# Editing a minibinder against a SUKH-4 immunity protein

A tryptophan on one of the target's helices was the landmark of this binding site, which also took in neighbouring strands and loops. The target was a SUKH-4 immunity protein from Thermomonosporaceae, and the minibinder had 69 residues. All structures and binding outcomes here were computed predictions, with no assay behind them.

Target sequence: MISHQEMSDLWGEDGLLYIPPEHVERFRFDLRMLSPEAAIPAEVPLLFTAYIDDEIKLFNVLEIQVGDNEPMGLLALGAVPDEKMYYCLDGDTGRVLLLDLGDQVGLEPVNSSLATFVEFLYRLEQFIRADQGRATRAPRAAELRRELAALDPSAFADPESWWSIAFNQLQ

Starting binder: GYKIVEFILKIYTPDKTITLTFDVEVPEDFDVSDYYNLPRYQRDDYVVRPYVSESDDGKIYISYRRRRR

Computed backbone of the complex, before any changes:
């Protein structure tokens, strides 16, 4: 698992945002499932932004009810750039979910924890920065996918999942 | 057949609670207890997914496109 120092080295201390302690306490998140210091990157080019210009704002508490089910509590973490799609931390399980409010409403798992989600973002930013073009990209992506699948197998269990489709495209 | 399931989102801001309600059309046998399968059961069967391409200078570019399941 990456350290807070590694996050700071890659994104800069002013490029990190922190989940407010009152939300960590409110949801009783398992600290081992959070990213180091509960930090998230403010932006990961192409992949993630904490700067949400919408009705949902960073770190808003959300509540979702589907049909007659019990409502579920979520914490807004950020968005897919330029889309009405929001990464959220599930208050009950600690998983990272993607809430889609675009043309069709959807909710799907992305990562088993905030810790692994942030590590995926970290490793993908490094991968993108180190890209040397098509000749080497596919084998480098395949190796990264193996490492990330070992870290968070749930992220790739569904061949149609968010990360599965992203890596199919890189390979 | 299809049935309508309500998807209710409440957003808790410091000033107020915003409520958004969506009617979602799903197959009659949709199990509403399985929130994480909602995109798979919707009538139009589209999801938004990452699409990897290249920018003009040959660097990785990622956009997001409708994908039919």
């Amino acid at each position: 698992m990456i350290s807070h120092q590694e996050m700071s080295d890659l994104w800069g201390e002013d490029g990190l945002l922190y989940i407010p302690p009152e939300h960590v306490e409110r949801f009783r998140f398992d600290l081992r499932m959070l990213s180091p210091e509960a930090a998230i990157p403010a932006e990961v080019p192409l992949l993630f932004t904490a700067y949400i210009d919408d009705e949902i704002k960073l770190f808003n508490v959300l509540e979702i009810q589907v049909g007659d089910n019990e409502p579920m509590g979520l914490l807004a973490l950020g968005a897919v750039p330029d889309e009405k799609m929001y990464y959220c931390l599930d208050g009950d399980t600690g998983r990272v979910l993607l809430l889609d409010l675009g043309d069709q409403v959807g909710l799907e798992p992305v990562n088993s924890s905030l810790a692994t989600f942030v590590e995926f973002l970290y490793r993908l930013e490094q991968f993108i920065r180190a890209d040397q073009g098509r000749a080497t990209r596919a084998p480098r992506a395949a190796e990264l996918r193996r490492e990330l699948a070992a870290l968070d197998p749930s992220a790739f269990a569904d061949p149609e999942s968010w990360w599965s489709i992203a890596f199919n495209q890189l390979q | 057949g299809y049935k309508i399931v309500e998807f209710i989102l409440k957003i808790y801001t410091p000033d107020k609670t915003i409520t958004l309600t969506f009617d979602v059309e799903v197959p009659e046998d949709f199990d509403v207890s399985d929130y994480y399968n909602l995109p798979r059961y919707q009538r139009d069967d589209y999801v938004v997914r990452p699409y990897v391409s290249e920018s003009d200078d040959g660097k990785i570019y990622i956009s997001y496109r409708r994908r039919r399941r």

Initially, the binder's first strand paired with the target from Val61 to Gly67, while binder Arg49, Pro50 and Tyr64 gathered around that tryptophan, Trp162. Below, edited residues belong to the binder and their contact partners to the target.

## Trial 1: lysine 10 to alanine

Predicted affinity fell sharply when lysine 10 became alanine. Both residues made the same backbone hydrogen bond from the first strand to target Glu63. A few contacts disappeared elsewhere, but the local ones did not explain the loss.

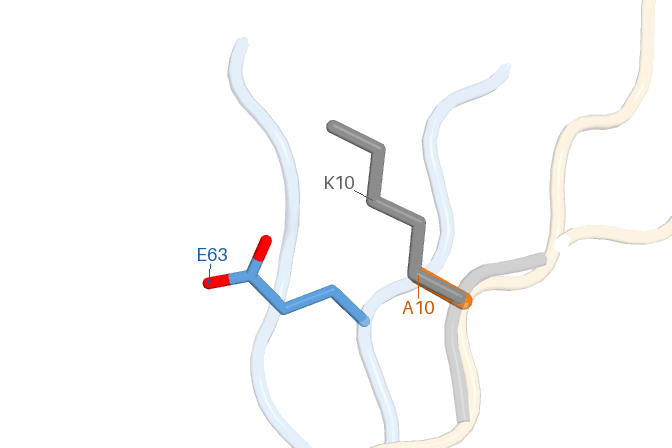
Lysine 10 to alanine beside target Glu63, with the old side chain gray, the new one orange and the target blue. Dashes in these pictures mark polar contacts in a single prediction; only those that persist from model to model count as bonds in the text.

## Trial 2: tyrosine 64 to alanine

Changing tyrosine 64 to alanine brought a large predicted loss. From the fourth strand, tyrosine had hydrogen-bonded to the backbone of target Leu46 and rested against Val80, Glu83 and Trp162. Alanine reached only Glu83, probably leaving the ring's space unfilled.

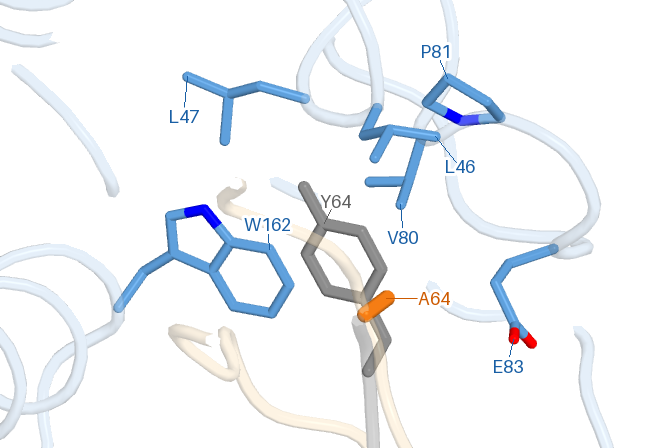
Tyrosine 64 to alanine among target Leu46, Val80, Glu83 and Trp162.

## Trial 3: glutamine 42 to leucine, valine 52 to glutamate, arginine 67 to lysine

Together, these edits were predicted to be deleterious. Leu42 still touched target Gln104 but could not replace glutamine's hydrogen bond to the Val105 backbone. Glu52 gave up valine's packing against Gln169 and Leu170, and Lys67 lost arginine's contact with Ile165 and salt bridge to Glu160. Any of these could have contributed.

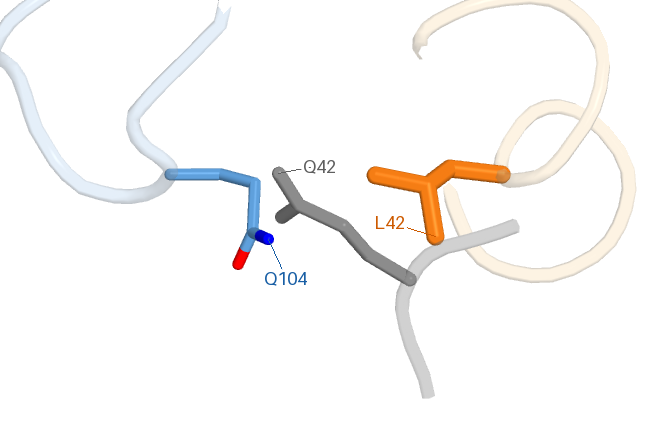
Glutamine 42 to leucine near target Gln104, with the old binder overlaid on the new pose.

## Trial 4: phenylalanine 7 to arginine

Swapping phenylalanine 7 to arginine was expected to hurt badly. The first-strand ring had nestled among target Ile64, Val66, Leu99 and Val105. The variant could not be placed reliably, so its contacts were unknown, though such oily surroundings would likely suit a charge poorly.

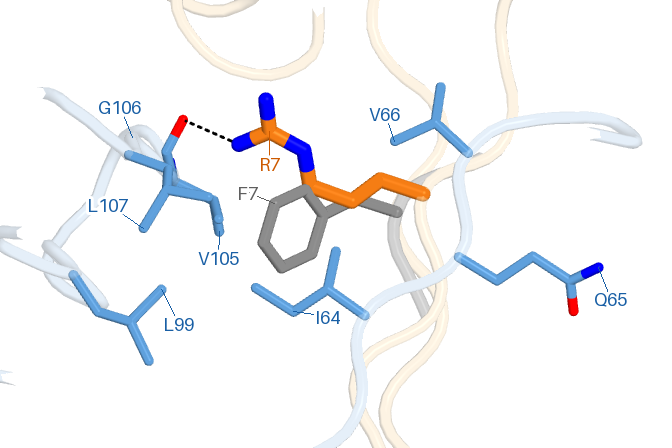
Phenylalanine 7 to arginine with target Ile64, Val66, Leu99 and Val105.

## Trial 5: proline 39 to arginine, isoleucine 60 to leucine

Predicted affinity rose with this pair, and the variant replaced the starting binder as the best design so far. The loop proline had touched only target Gly106, whereas arginine formed salt bridges to Asp100 and Glu108. It also made a backbone hydrogen bond with Leu107, perhaps using the amide hydrogen that proline lacks. Leu60 kept most of isoleucine's packing, including Phe127 and Leu170. Arginine looked the likelier contributor, but neither edit was tried alone.

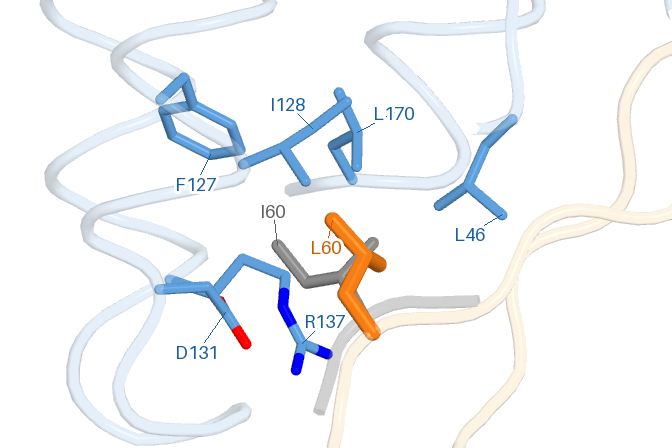
Isoleucine 60 to leucine among target Phe127, Ile128, Asp131, Arg137 and Leu170.

## Trial 6: isoleucine 11 to histidine, arginine 39 to glutamate, tyrosine 46 to methionine

This combination gave a large predicted loss. His11 kept isoleucine's neighbours and added a hydrogen bond to target Asn60, while Met46 grazed Gln104 where tyrosine had lacked a lasting contact. Glu39 put negative charge beside Asp100 and Glu108, so repulsion in place of salt bridges was a plausible cause.

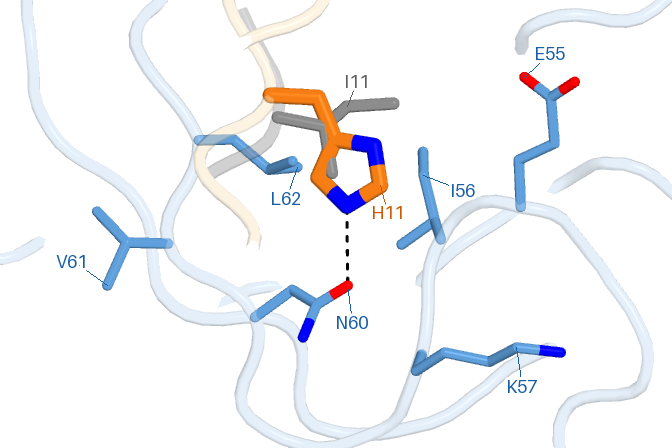
Isoleucine 11 to histidine beside target Glu55, Ile56, Asn60 and Leu62.

## Trial 7: tyrosine 12 to phenylalanine, glutamate 54 to leucine

With both edits, predicted affinity fell steeply. Phe12 preserved strand pairing with target Val61 but had no hydroxyl to bond with Glu63. Leu54, on the third strand, merely leaned against Arg137, where glutamate had formed a salt bridge. Each edit removed a polar interaction, and their effects could not be separated.

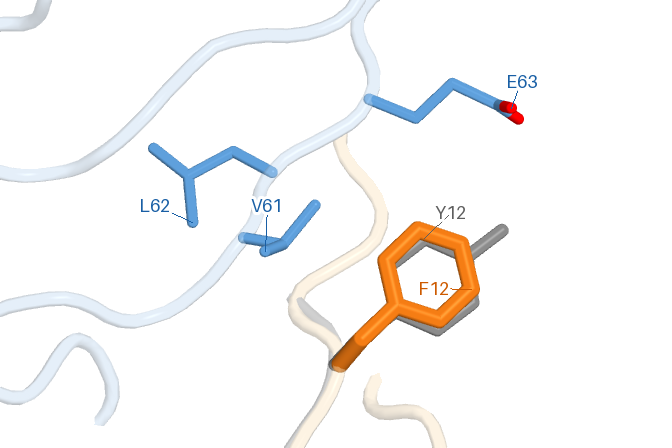
Tyrosine 12 to phenylalanine alongside target Val61, Leu62 and Glu63.

## Trial 8: tyrosine 36 to isoleucine

Tyrosine 36 to isoleucine was predicted to be beneficial and was carried forward. Isoleucine retained the contact with target Arg95, added one with Pro109 and formed a backbone hydrogen bond with Glu108. The smaller side chain may have let the loop settle along this target strand, outweighing binder Arg49's lost bonds to Glu108 and Glu160.

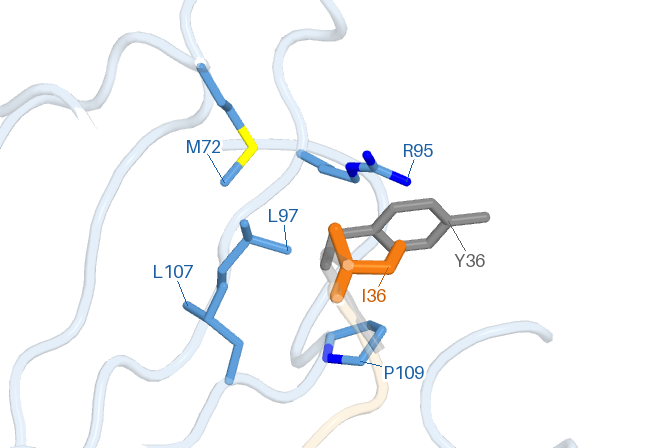
Tyrosine 36 to isoleucine near target Arg95, Leu97 and Pro109.

## Trial 9: tyrosine 64 to serine

Changing tyrosine 64 to serine was predicted to be strongly deleterious. Serine hydrogen-bonded to target Glu83 but lost Leu46, Val80, Met85 and Trp162. Taken with the alanine result, this suggested that the ring's bulk and reach mattered, and that a hydroxyl alone was no substitute.

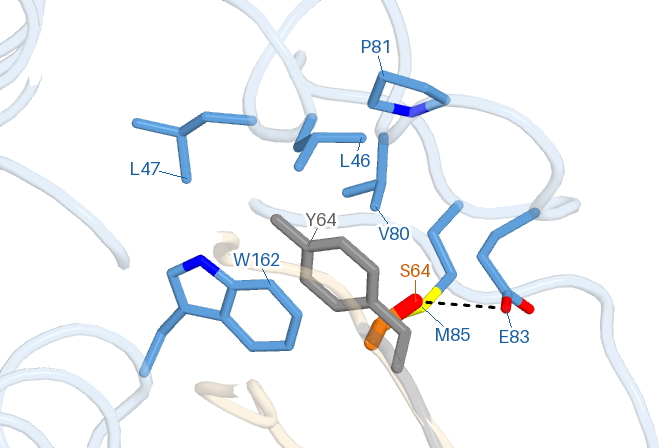
Tyrosine 64 to serine among target Leu46, Val80, Glu83, Met85 and Trp162.

## Trial 10: phenylalanine 22 to tyrosine

Phenylalanine 22 to tyrosine was predicted to be neutral and was not kept. Either ring on the second strand lay against target Leu101 and Val105, and the added hydroxyl found no target partner.

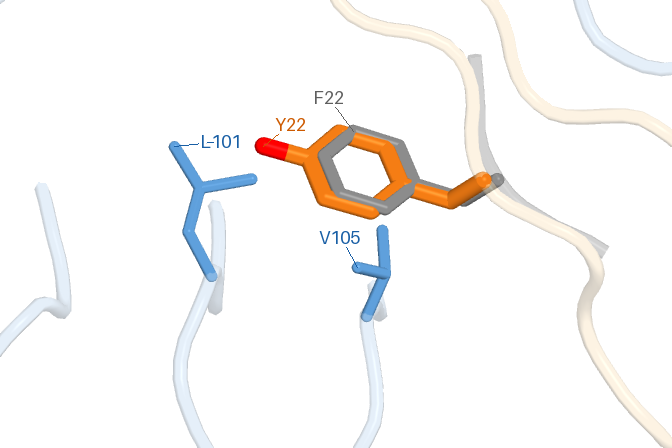
Phenylalanine 22 to tyrosine beside target Leu101 and Val105.

## Trial 11: glutamate 6 to tryptophan, glutamine 42 to threonine, valine 48 to lysine

The three edits produced a predicted gain, and all entered the best design so far. Trp6 simply kept the backbone bond to target Gly67. Thr42 hydrogen-bonded to Gln104, whereas glutamine had bonded to Val105. Lys48 retained valine's contact with Met85 and added a salt bridge to Glu83, a sensible match for a long, positively tipped side chain, although its share of the gain was unknown.

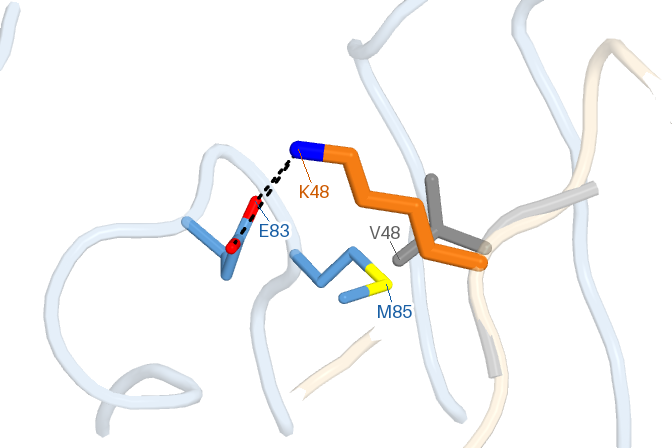
Valine 48 to lysine with target Glu83 and Met85.

## Trial 12: glutamate 25 to threonine, proline 50 to tryptophan, leucine 60 to tyrosine

A large predicted loss followed these edits. Thr25 lost a backbone hydrogen bond to target Gln104. Trp50 added Leu47 and Gln169 to proline's contacts around Trp162, but Tyr60 kept only Arg137, abandoning Phe127, Ile128, Asp131 and Leu170. The larger rings may have fitted poorly against these helices.

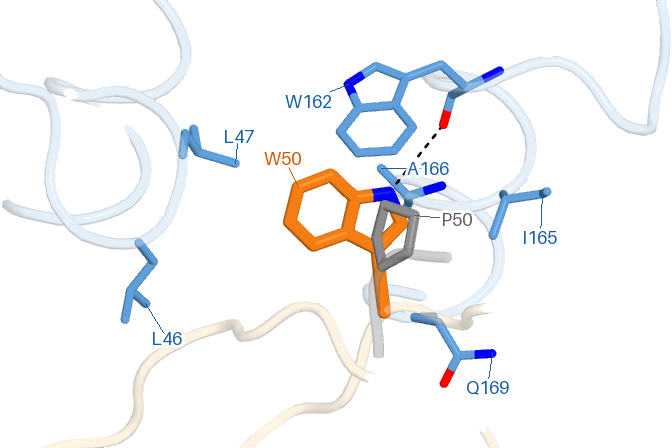
Proline 50 to tryptophan among target Leu47, Trp162, Ile165, Ala166 and Gln169.

## Trial 13: leucine 9 to glutamine, phenylalanine 22 to tyrosine, arginine 40 to glutamine

This set was expected to hurt. On the first strand, polar Gln9 touched target Ile64 and Leu101 but lost leucine's contacts with Leu62 and Leu99. Gln40 traded salt bridges to Glu108 and Asp158 for a hydrogen bond to Asp158. Tyr22 kept its neighbours and had been neutral alone, pointing toward the other edits.

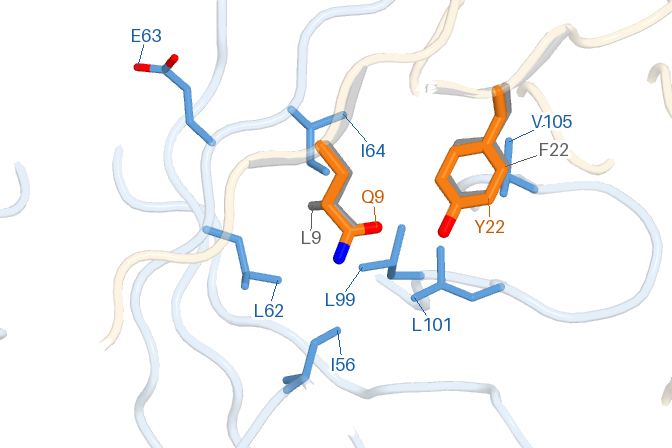
Leucine 9 to glutamine and phenylalanine 22 to tyrosine near target Leu62, Ile64, Leu99, Leu101 and Val105.

## Trial 14: arginine 40 to histidine

Predicted affinity held about level when arginine 40 became histidine, so arginine stayed. Histidine lost the salt bridges to target Glu108 and Asp158 but packed against and hydrogen-bonded to Glu108. Those bridges therefore seemed replaceable.

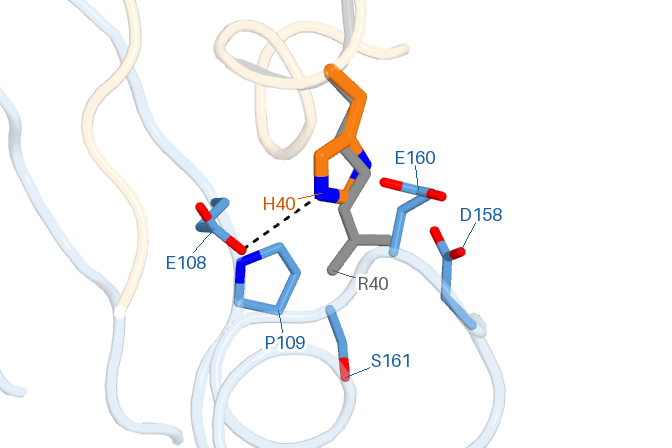
Arginine 40 to histidine near target Glu108 and Asp158.

## Trial 15: leucine 9 to asparagine, arginine 40 to asparagine, arginine 67 to lysine

Predicted affinity fell far below that of the best design so far. Asn9 touched only target Ile64, losing Leu62, Leu99 and Leu101. Asn40 just brushed Asp158, while Lys67 this time preserved the Glu160 salt bridge. Since position 40 had tolerated losing its bridges, the lost hydrophobic packing at position 9 was the leading suspect.

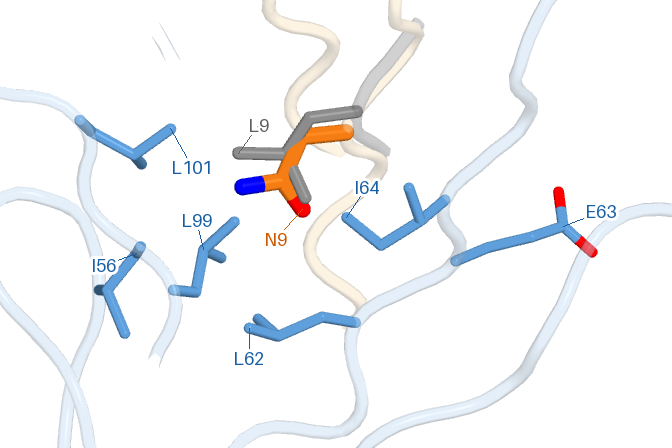
Leucine 9 to asparagine among target Leu62, Ile64, Leu99 and Leu101.

## Trial 16: phenylalanine 7 to alanine, leucine 38 to lysine

The pair was predicted to be highly deleterious. Ala7 still met target Val66 and Val105 but fell short of Ile64, Leu99 and Leu107. Lys38 lost leucine's Gly106 contact and backbone bond to Leu107, only skimming Arg95. Both the emptied hydrophobic patch and a loosened loop may have mattered.

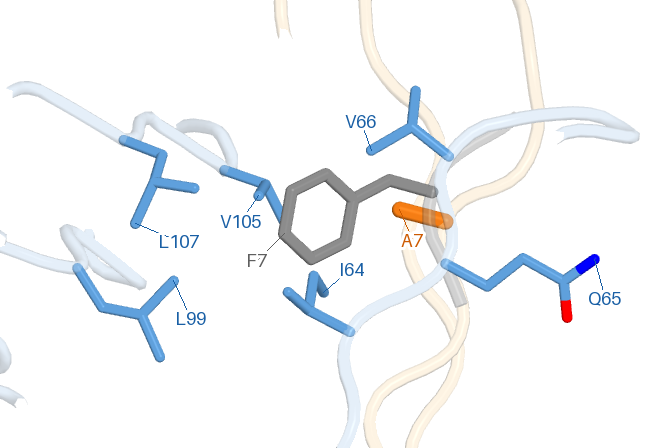
Phenylalanine 7 to alanine among target Ile64, Val66, Leu99, Val105 and Leu107.

## The resulting design and the target's preferences

The best design overall came from trial 11, with a large predicted gain over the start. It carried Trp6, Ile36, Arg39, Thr42, Lys48 and Leu60.

Final binder: GYKIVWFILKIYTPDKTITLTFDVEVPEDFDVSDYINLRRYTRDDYVKRPYVSESDDGKLYISYRRRRR

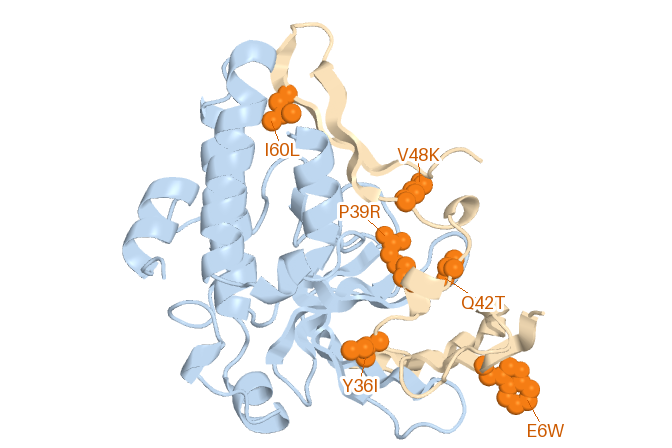
The final complex, with the target pale blue, the binder pale orange and side chains that differ from the start as orange spheres.

The predictions favored a paired first strand with large hydrophobic side chains, binder Phe7 and Leu9, covering the patch around target Leu99. They also favored the full Tyr64 ring beside target Trp162 and compact, hydrophobic Ile36 in the loop.

Evidence from combined edits was less certain, but favored complementary charges: binder Arg39 against target Asp100 and Glu108, Lys48 against Glu83, and Glu54 against Arg137. It likewise supported keeping the binder's Tyr12 hydroxyl and modest nonpolar residues at 50, 52 and 60. Positions 22 and 40 allowed some variation.

The predictions argued against small residues at binder position 64 and arginine at 7 and, more tentatively, against alanine at 7, polar residues at 9, negative charge at 39 and bulky rings at 50 and 60 together.